Engineer: A leucine on one of the target's helices stands out, with methionine and aromatic side chains from the antibody gathered around it. The target is a response regulatory domain-containing protein from Bacteroidota, possibly just one domain of it.

Target sequence: METGTAQQRITLAFINDNSPILDLNCDNLVASGLEVLFRSENIEDGLSQLSALKELPKVCIIDLDFYNKNVLVQLQKLRTQYPTIKLIAHSDIDTEKTVKSLLEIGFAGYLLIGSDADDFRKAIEVATK

Starting antibody Fv: VH: QVQLVQSGAEVKKPGASVKVSCKASGYTFTGYYMHWVRQAPGQGLEWMGYINPDNGDTNYHQNFKDRVTMTRDTSISTAYMELSRLRSDDTAVYYCARAYDLGTERAIFSPWGQGTTVTVSS VL: DIVMSQSPSSLSASVGDRVTITCKSSQSIYDSLMRLAALAWYQQKPGKSPKLLIYWTSYRASGVPDRFSGSGSGTDFTLTISSLQPEDFATYYCQQGYSGVTFGQGTKLEIK

Predicted starting complex, target first:
Amino acid sequence: METGTAQQRITLAFINDNSPILDLNCDNLVASGLEVLFRSENIEDGLSQLSALKELPKVCIIDLDFYNKNVLVQLQKLRTQYPTIKLIAHSDIDTEKTVKSLLEIGFAGYLLIGSDADDFRKAIEVATK
Amino acid sequence: QVQLVQSGAEVKKPGASVKVSCKASGYTFTGYYMHWVRQAPGQGLEWMGYINPDNGDTNYHQNFKDRVTMTRDTSISTAYMELSRLRSDDTAVYYCARAYDLGTERAIFSPWGQGTTVTVSS
Amino acid sequence: DIVMSQSPSSLSASVGDRVTITCKSSQSIYDSLMRLAALAWYQQKPGKSPKLLIYWTSYRASGVPDRFSGSGSGTDFTLTISSLQPEDFATYYCQQGYSGVTFGQGTKLEIK
Repeated sequence: METGTAQQRITLAFINDNSPILDLNCDNLVASGLEVLFRSENIEDGLSQLSALKELPKVCIIDLDFYNKNVLVQLQKLRTQYPTIKLIAHSDIDTEKTVKSLLEIGFAGYLLIGSDADDFRKAIEVATK
Repeated sequence: QVQLVQSGAEVKKPGASVKVSCKASGYTFTGYYMHWVRQAPGQGLEWMGYINPDNGDTNYHQNFKDRVTMTRDTSISTAYMELSRLRSDDTAVYYCARAYDLGTERAIFSPWGQGTTVTVSS
Repeated sequence: DIVMSQSPSSLSASVGDRVTITCKSSQSIYDSLMRLAALAWYQQKPGKSPKLLIYWTSYRASGVPDRFSGSGSGTDFTLTISSLQPEDFATYYCQQGYSGVTFGQGTKLEIK
């Protein structure tokens, strides 16, 4: 077993991840040297997996379903319980109401549906600097 | 409720140093950058720099880089700003202000501390 | 540093007036990740800390009355108070948070 480098590795989690297209993006991010700690199918499972980790991810990418108001309550809980994690939304919405909600919760930004792995990598780098 | 409470007013002579404290409550201290901003009498707001309280990393504006030190004590949720080799034009109110981004590009300051008046006179 | 230039430096107005304060950045402060310009407005009354009014160009902070609005594009930004109230007489600052932090020089709004 070889110890990893002492350099900072950016660690990620994917939350509410129900898209096969994200499999490819996740694979490409891992190939580029980022570490994915887990992928969860919903926010509640994501919260459970976060509570079991010894070290938290630096970034959580969250696939947003804006049709479900329970999501906003769960996002506020995530933000309150884990304020050191940078949150990036992945969504196809940019209405003023939705953007205001993301800003009030404290998201670092958002990525539109159709973003590729390079877009994800750039957003992650900006959110963690 | 989120609060930032600063130490009391200071009167200093030129050449001395001052250390201002900023105690945070109502939130997880290490999750949010702490910024310092000063305001000379009758003047505008001047950004001095920030500290990331999670790891202690700092970023100082070039005008203060040689004289300012920002530190924190996570056990008491307190940030500190020390300014050395004080001059009369350092007379100002010094504010701590919370931002919730880990970078300065998204600095939105809420709340601000109540301010600490530092007077530098002979 | 990105320079933020406010105009006017001071202005006198009456209760009920519509007031416009402008702020110009020396370069773009548009954040492509948030798709918004990183521009905030603060109100400061004598002896008090600044209070956040507007963030991300046009979003009102919690508890800020509807008479305050922000707008802008490119490098030109505006704070508007649609009908002045007695409690609005204060100094107003714009602030960019895109690259470092810089404030405008302030606009003092006085009662006429």

Analyst: That is target Leu103. HC and LC denote the antibody's heavy and light chains, each numbered sequentially. Every structure and outcome here comes from computational prediction, not from measurement.

Engineer: What happens with HC Leu102Pro + LC Met34Phe, in CDR-H3 and CDR-L1?

Analyst: Predicted binding is much stronger, and this becomes the current lead. LC Met34 touches target Leu103 and Gly109; the phenyl ring keeps both and adds Val99, Leu102, Phe107, Ala108 and Tyr110, a largely hydrophobic patch. HC Pro102 trades the leucine's contact with target Lys86 for Arg79, Ile105 and Gly106. The antibody shifts, and HC Thr28 leaves target Pro83. This step cannot divide the credit between the mutations.

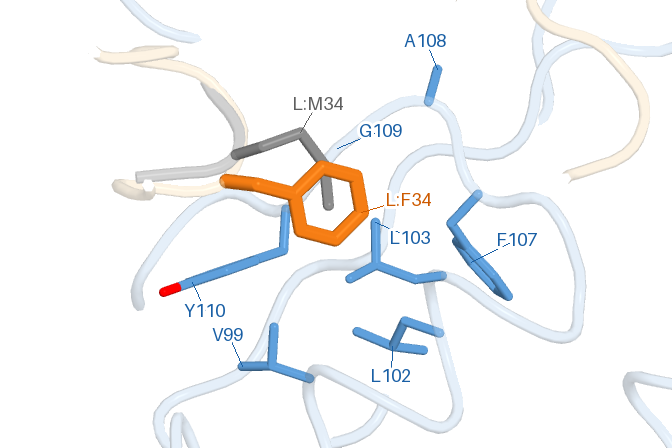
LC Met34Phe, with the old side chain gray, the new one orange, and target residues including Leu103 and Phe107 blue. In every panel, a dashed line is a polar contact in that particular model; only those that persist from model to model count as bonds in the text.

Engineer: How about HC Pro102Ser + LC Phe34Val on that lead?

Analyst: Computed binding goes down, so the lead stands. HC Ser102 hydrogen-bonds to target Arg79 but gives up the proline's packing, while LC Val34 reaches only Leu103 of the target patch. The new bond probably cannot repay the lost nonpolar contact.

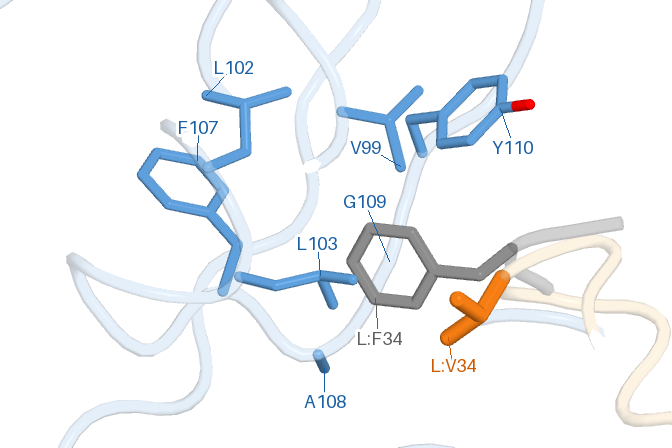
LC Phe34Val beside target Val99, Leu103 and Phe107.

Engineer: And LC Arg35Met, in CDR-L1?

Analyst: It is computed to be strongly unfavorable. The arginine lies against target Tyr110 and Leu112, whereas with methionine the antibody cannot be placed reliably. Methionine is also long and flexible, so the arginine's charged, flat tip may be what matters.

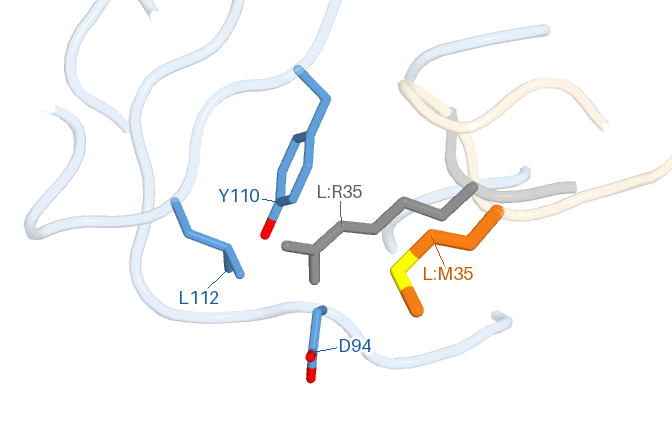
LC Arg35Met with target Asp94, Tyr110 and Leu112.

Engineer: What does LC Phe34Ser do?

Analyst: Predicted binding is much weaker, and no dependable arrangement of the complex emerges. A small polar side chain presumably cannot cover the hydrophobic surface around target Leu103 as the ring does.

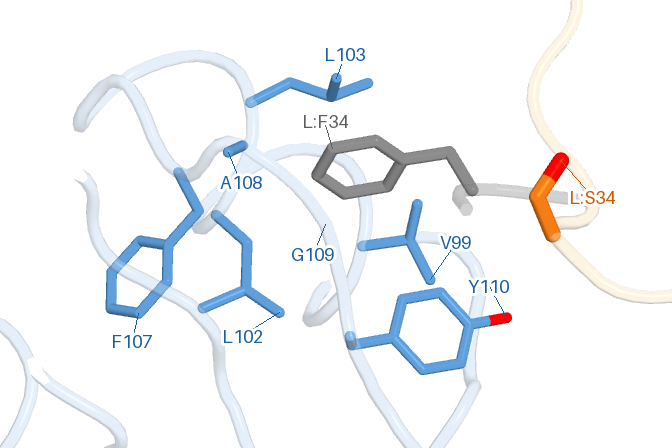
LC Phe34Ser, overlaid on the earlier design's pose, near target Leu103 and Phe107.

Engineer: What about HC Gly31Val, in CDR-H1?

Analyst: Computed binding goes up, making this the current lead. Glycine only grazes target Pro83, while valine supplies a branched nonpolar side chain that rests on Thr80 and Pro83. Nearby, HC Tyr33 and HC Asn52 gain hydrogen bonds to target Lys86 and Thr84 respectively, and HC Asp54 meets target Pro83. These gains seem to outweigh some lost LC contacts with target Tyr110 and Leu103.

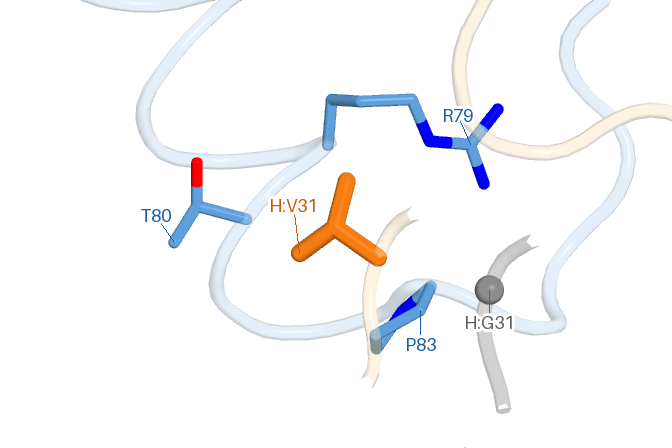
HC Gly31Val with target Arg79, Thr80 and Pro83.

Engineer: How does LC Tyr55Phe + LC Tyr59Lys fare, in the framework and CDR-L2?

Analyst: Computed binding drops sharply. In the lead, LC Tyr55 brushes target Lys100 and Glu104, and LC Tyr59 leans on target Glu96 and Lys100. The variant's placement is too uncertain to read. A lysine might be repelled by target Lys100 despite the nearby glutamate, but either mutation could be responsible.

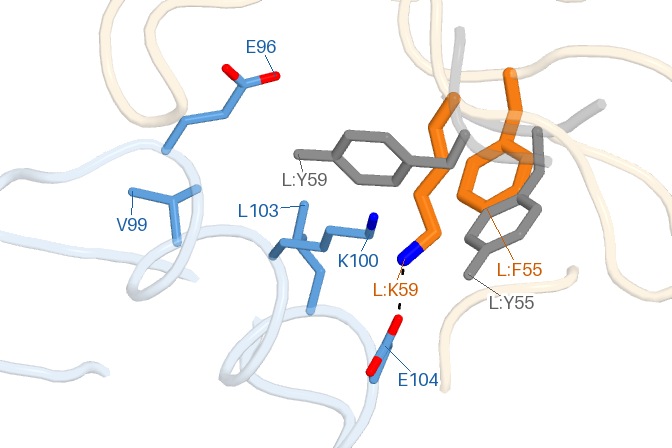
LC Tyr55Phe + LC Tyr59Lys near target Glu96, Lys100 and Glu104.

Engineer: And HC Asp54Gly + HC Glu105Tyr, in CDR-H2 and CDR-H3?

Analyst: The pair is computed to be very unfavorable. HC Asp54 touches target Pro83 and hydrogen-bonds to Thr84, which glycine hardly reaches. HC Glu105 forms a salt bridge with target Lys86; the neutral tyrosine instead lies against target Lys129 and hydrogen-bonds to it. HC Asn52 also loses its bond to target Thr84. The original polar network appears worth more than the replacement contacts.

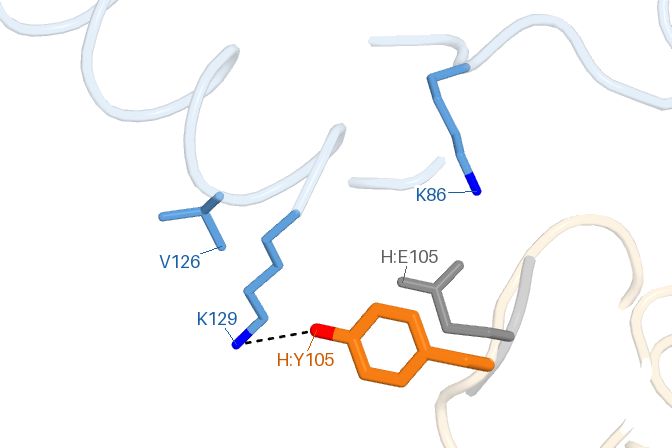
HC Glu105Tyr with target Lys86, Val126 and Lys129.

Engineer: What comes of HC Pro102Tyr + LC Arg35Ile?

Analyst: Predicted binding is far weaker, with no trustworthy model of the complex. HC Pro102 fits against target Arg79, Ile105 and Gly106, where tyrosine may be too bulky. LC Arg35 only skims target Leu112 in this lead, but replacing it was costly before, so both mutations are suspects.

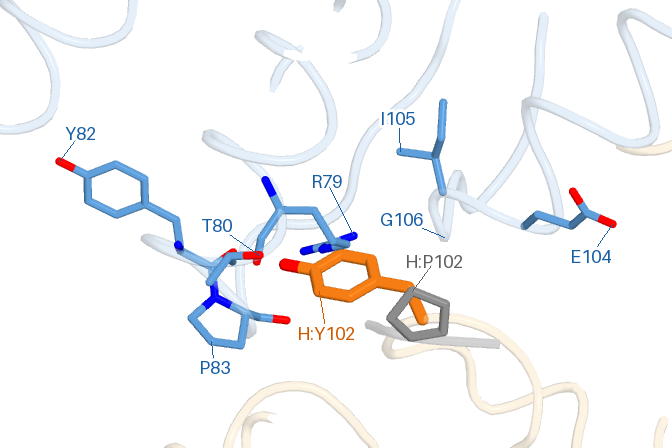
HC Pro102Tyr, overlaid on the earlier design's pose, near target Arg79, Ile105 and Gly106.

Engineer: How about HC Asp101Lys + LC Phe34Ile, in CDR-H3 and CDR-L1?

Analyst: Computed binding falls steeply. HC Asp101 makes only glancing contact with target Leu103 and Glu104, and the variant's contacts cannot be assigned with confidence. The charge reversal, the loss of the ring from the hydrophobic patch, or both could be the cause.

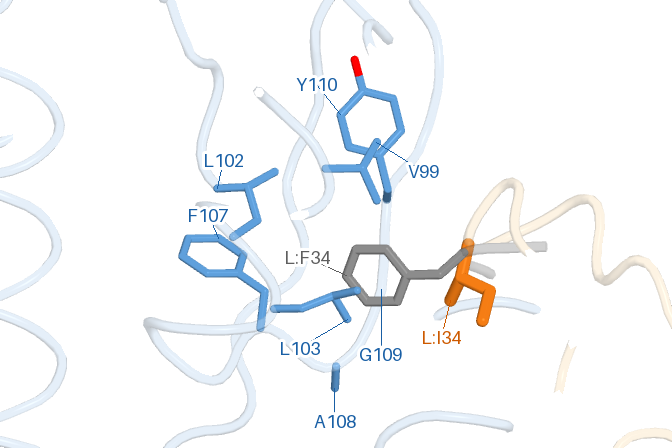
LC Phe34Ile beside target Leu102, Leu103 and Phe107.

Engineer: What does LC Phe34Met, restoring the starting residue, do?

Analyst: Predicted binding is much weaker, so phenylalanine stays. Of the target patch, methionine holds only Ala108. Some contacts appear elsewhere, but HC Tyr33 and HC Asn52 lose their hydrogen bonds to target Lys86 and Thr84. In this lead, the ring seems to help seat both chains.

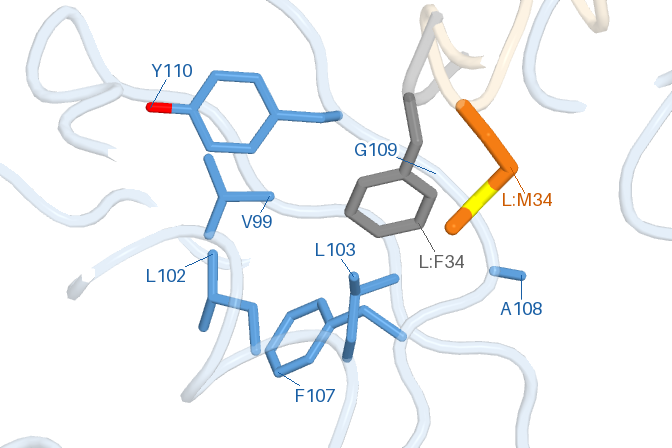
LC Phe34Met beside target Leu103, Ala108 and Gly109.

Engineer: And LC Phe34Tyr?

Analyst: That is computed to be highly unfavorable, leaving the binding geometry unresolved. Tyrosine adds only a hydroxyl to the ring that sits among target Val99, Leu102 and Phe107. There may be no room for it, or no partner to offset burying a polar group.

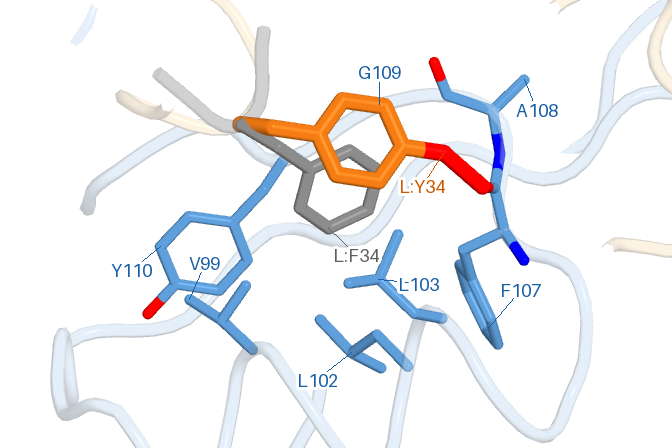
LC Phe34Tyr beside target Val99, Leu102 and Phe107.

Engineer: What happens with HC Asp101Asn + LC Phe34Met?

Analyst: Predicted binding is stronger, and both mutations enter the current lead. Where the aspartate hardly engaged, HC Asn101 rests on target Leu103 and hydrogen-bonds to its backbone. LC Met34 keeps only target Leu103 from the ring's patch, but LC Leu33 gains target Ala108 and Ala127, plus a backbone-to-backbone bond with Tyr110. Some HC contacts, including Val31 with target Thr80, disappear.

Since LC Phe34Met alone was so costly on the same lead, HC Asp101Asn makes the difference. A likely reason is that its neutral amide can donate a hydrogen bond to a backbone carbonyl, which a charged aspartate cannot.

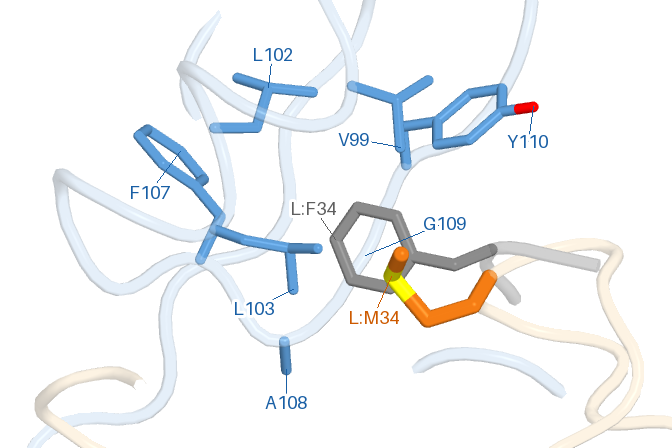
LC Phe34Met with target Leu103, Ala108 and Tyr110.

Engineer: How does LC Tyr55Phe fare by itself?

Analyst: Computed binding goes down, and tyrosine stays. It lightly touches target Lys100 and Leu103, while phenylalanine grazes only Leu103. The hydroxyl seems useful, though such faint contacts do not explain why.

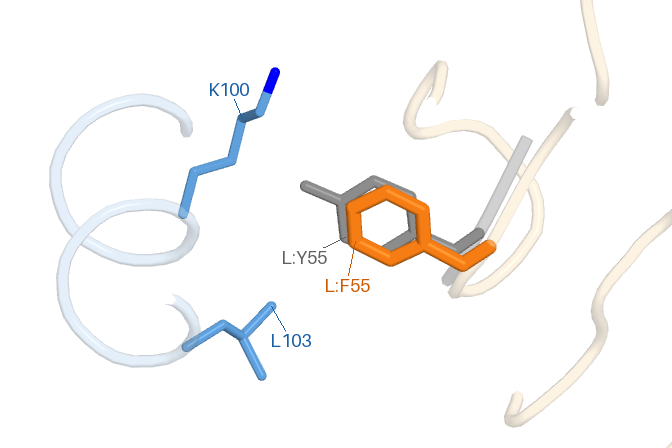
LC Tyr55Phe with target Lys100 and Leu103.

Engineer: And HC Thr30Trp + HC Arg106Tyr, in CDR-H1 and CDR-H3?

Analyst: Predicted binding is far weaker. HC Trp30 covers target Gln81 and Pro83, where threonine scarcely reached Pro83. However, HC Tyr106 loses the arginine's hydrogen bond to the target Ala108 backbone and finds no stable partner. HC Asn52 and HC Asp54 also let go of target Thr84. The added packing apparently cannot replace those bonds, though neither mutation is isolated.

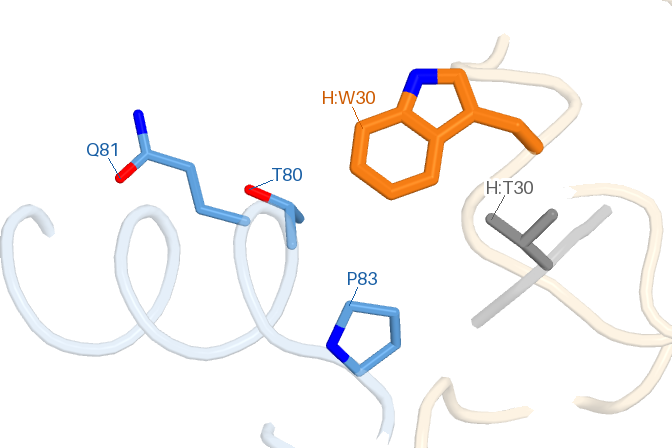
HC Thr30Trp with target Thr80, Gln81 and Pro83.

Engineer: Which design is best overall?

Analyst: The one carrying HC Gly31Val + HC Asp101Asn + HC Leu102Pro, with the LC back at its starting sequence. Its predicted binding is much stronger than the starting design's, and its interface is modelled with confidence.

Final sequence: VH: QVQLVQSGAEVKKPGASVKVSCKASGYTFTVYYMHWVRQAPGQGLEWMGYINPDNGDTNYHQNFKDRVTMTRDTSISTAYMELSRLRSDDTAVYYCARAYNPGTERAIFSPWGQGTTVTVSS VL: DIVMSQSPSSLSASVGDRVTITCKSSQSIYDSLMRLAALAWYQQKPGKSPKLLIYWTSYRASGVPDRFSGSGSGTDFTLTISSLQPEDFATYYCQQGYSGVTFGQGTKLEIK

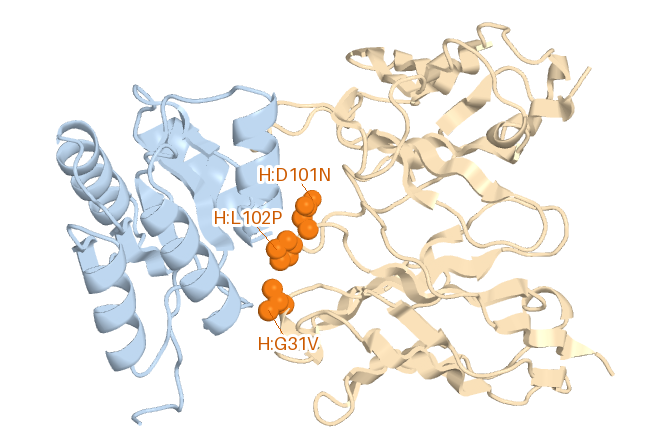
The final complex, with the target pale blue, the binder pale orange, and side chains that differ from the start as orange spheres.

Engineer: So what does this target want from a binder?

Analyst: The predictions favor nonpolar packing combined with hydrogen bonds to the target's backbone. Around target Leu103 and Ala108 to Tyr110, that means an amide at HC 101, arginine at HC 106, leucine at LC 33 and a hydrophobic side chain at LC 34. That last choice depends on context: phenylalanine is preferred alongside HC Asp101, while methionine works with HC Asn101. Phenylalanine with HC Asn101 remains untested.

Toward target Arg79 and Pro83, the predictions favor compact nonpolar residues, HC Pro102 and HC Val31. Beside them they favor a polar network, with HC Asn52 and Asp54 bonding to target Thr84, and HC Tyr33 and Glu105 engaging target Lys86. They also favor keeping LC Arg35, LC Tyr55 and, less certainly, LC Tyr59. They argue against serine or tyrosine at LC 34 and, on the evidence of paired mutations, against trading the HC's hydrogen bonds and salt bridge for aromatic bulk.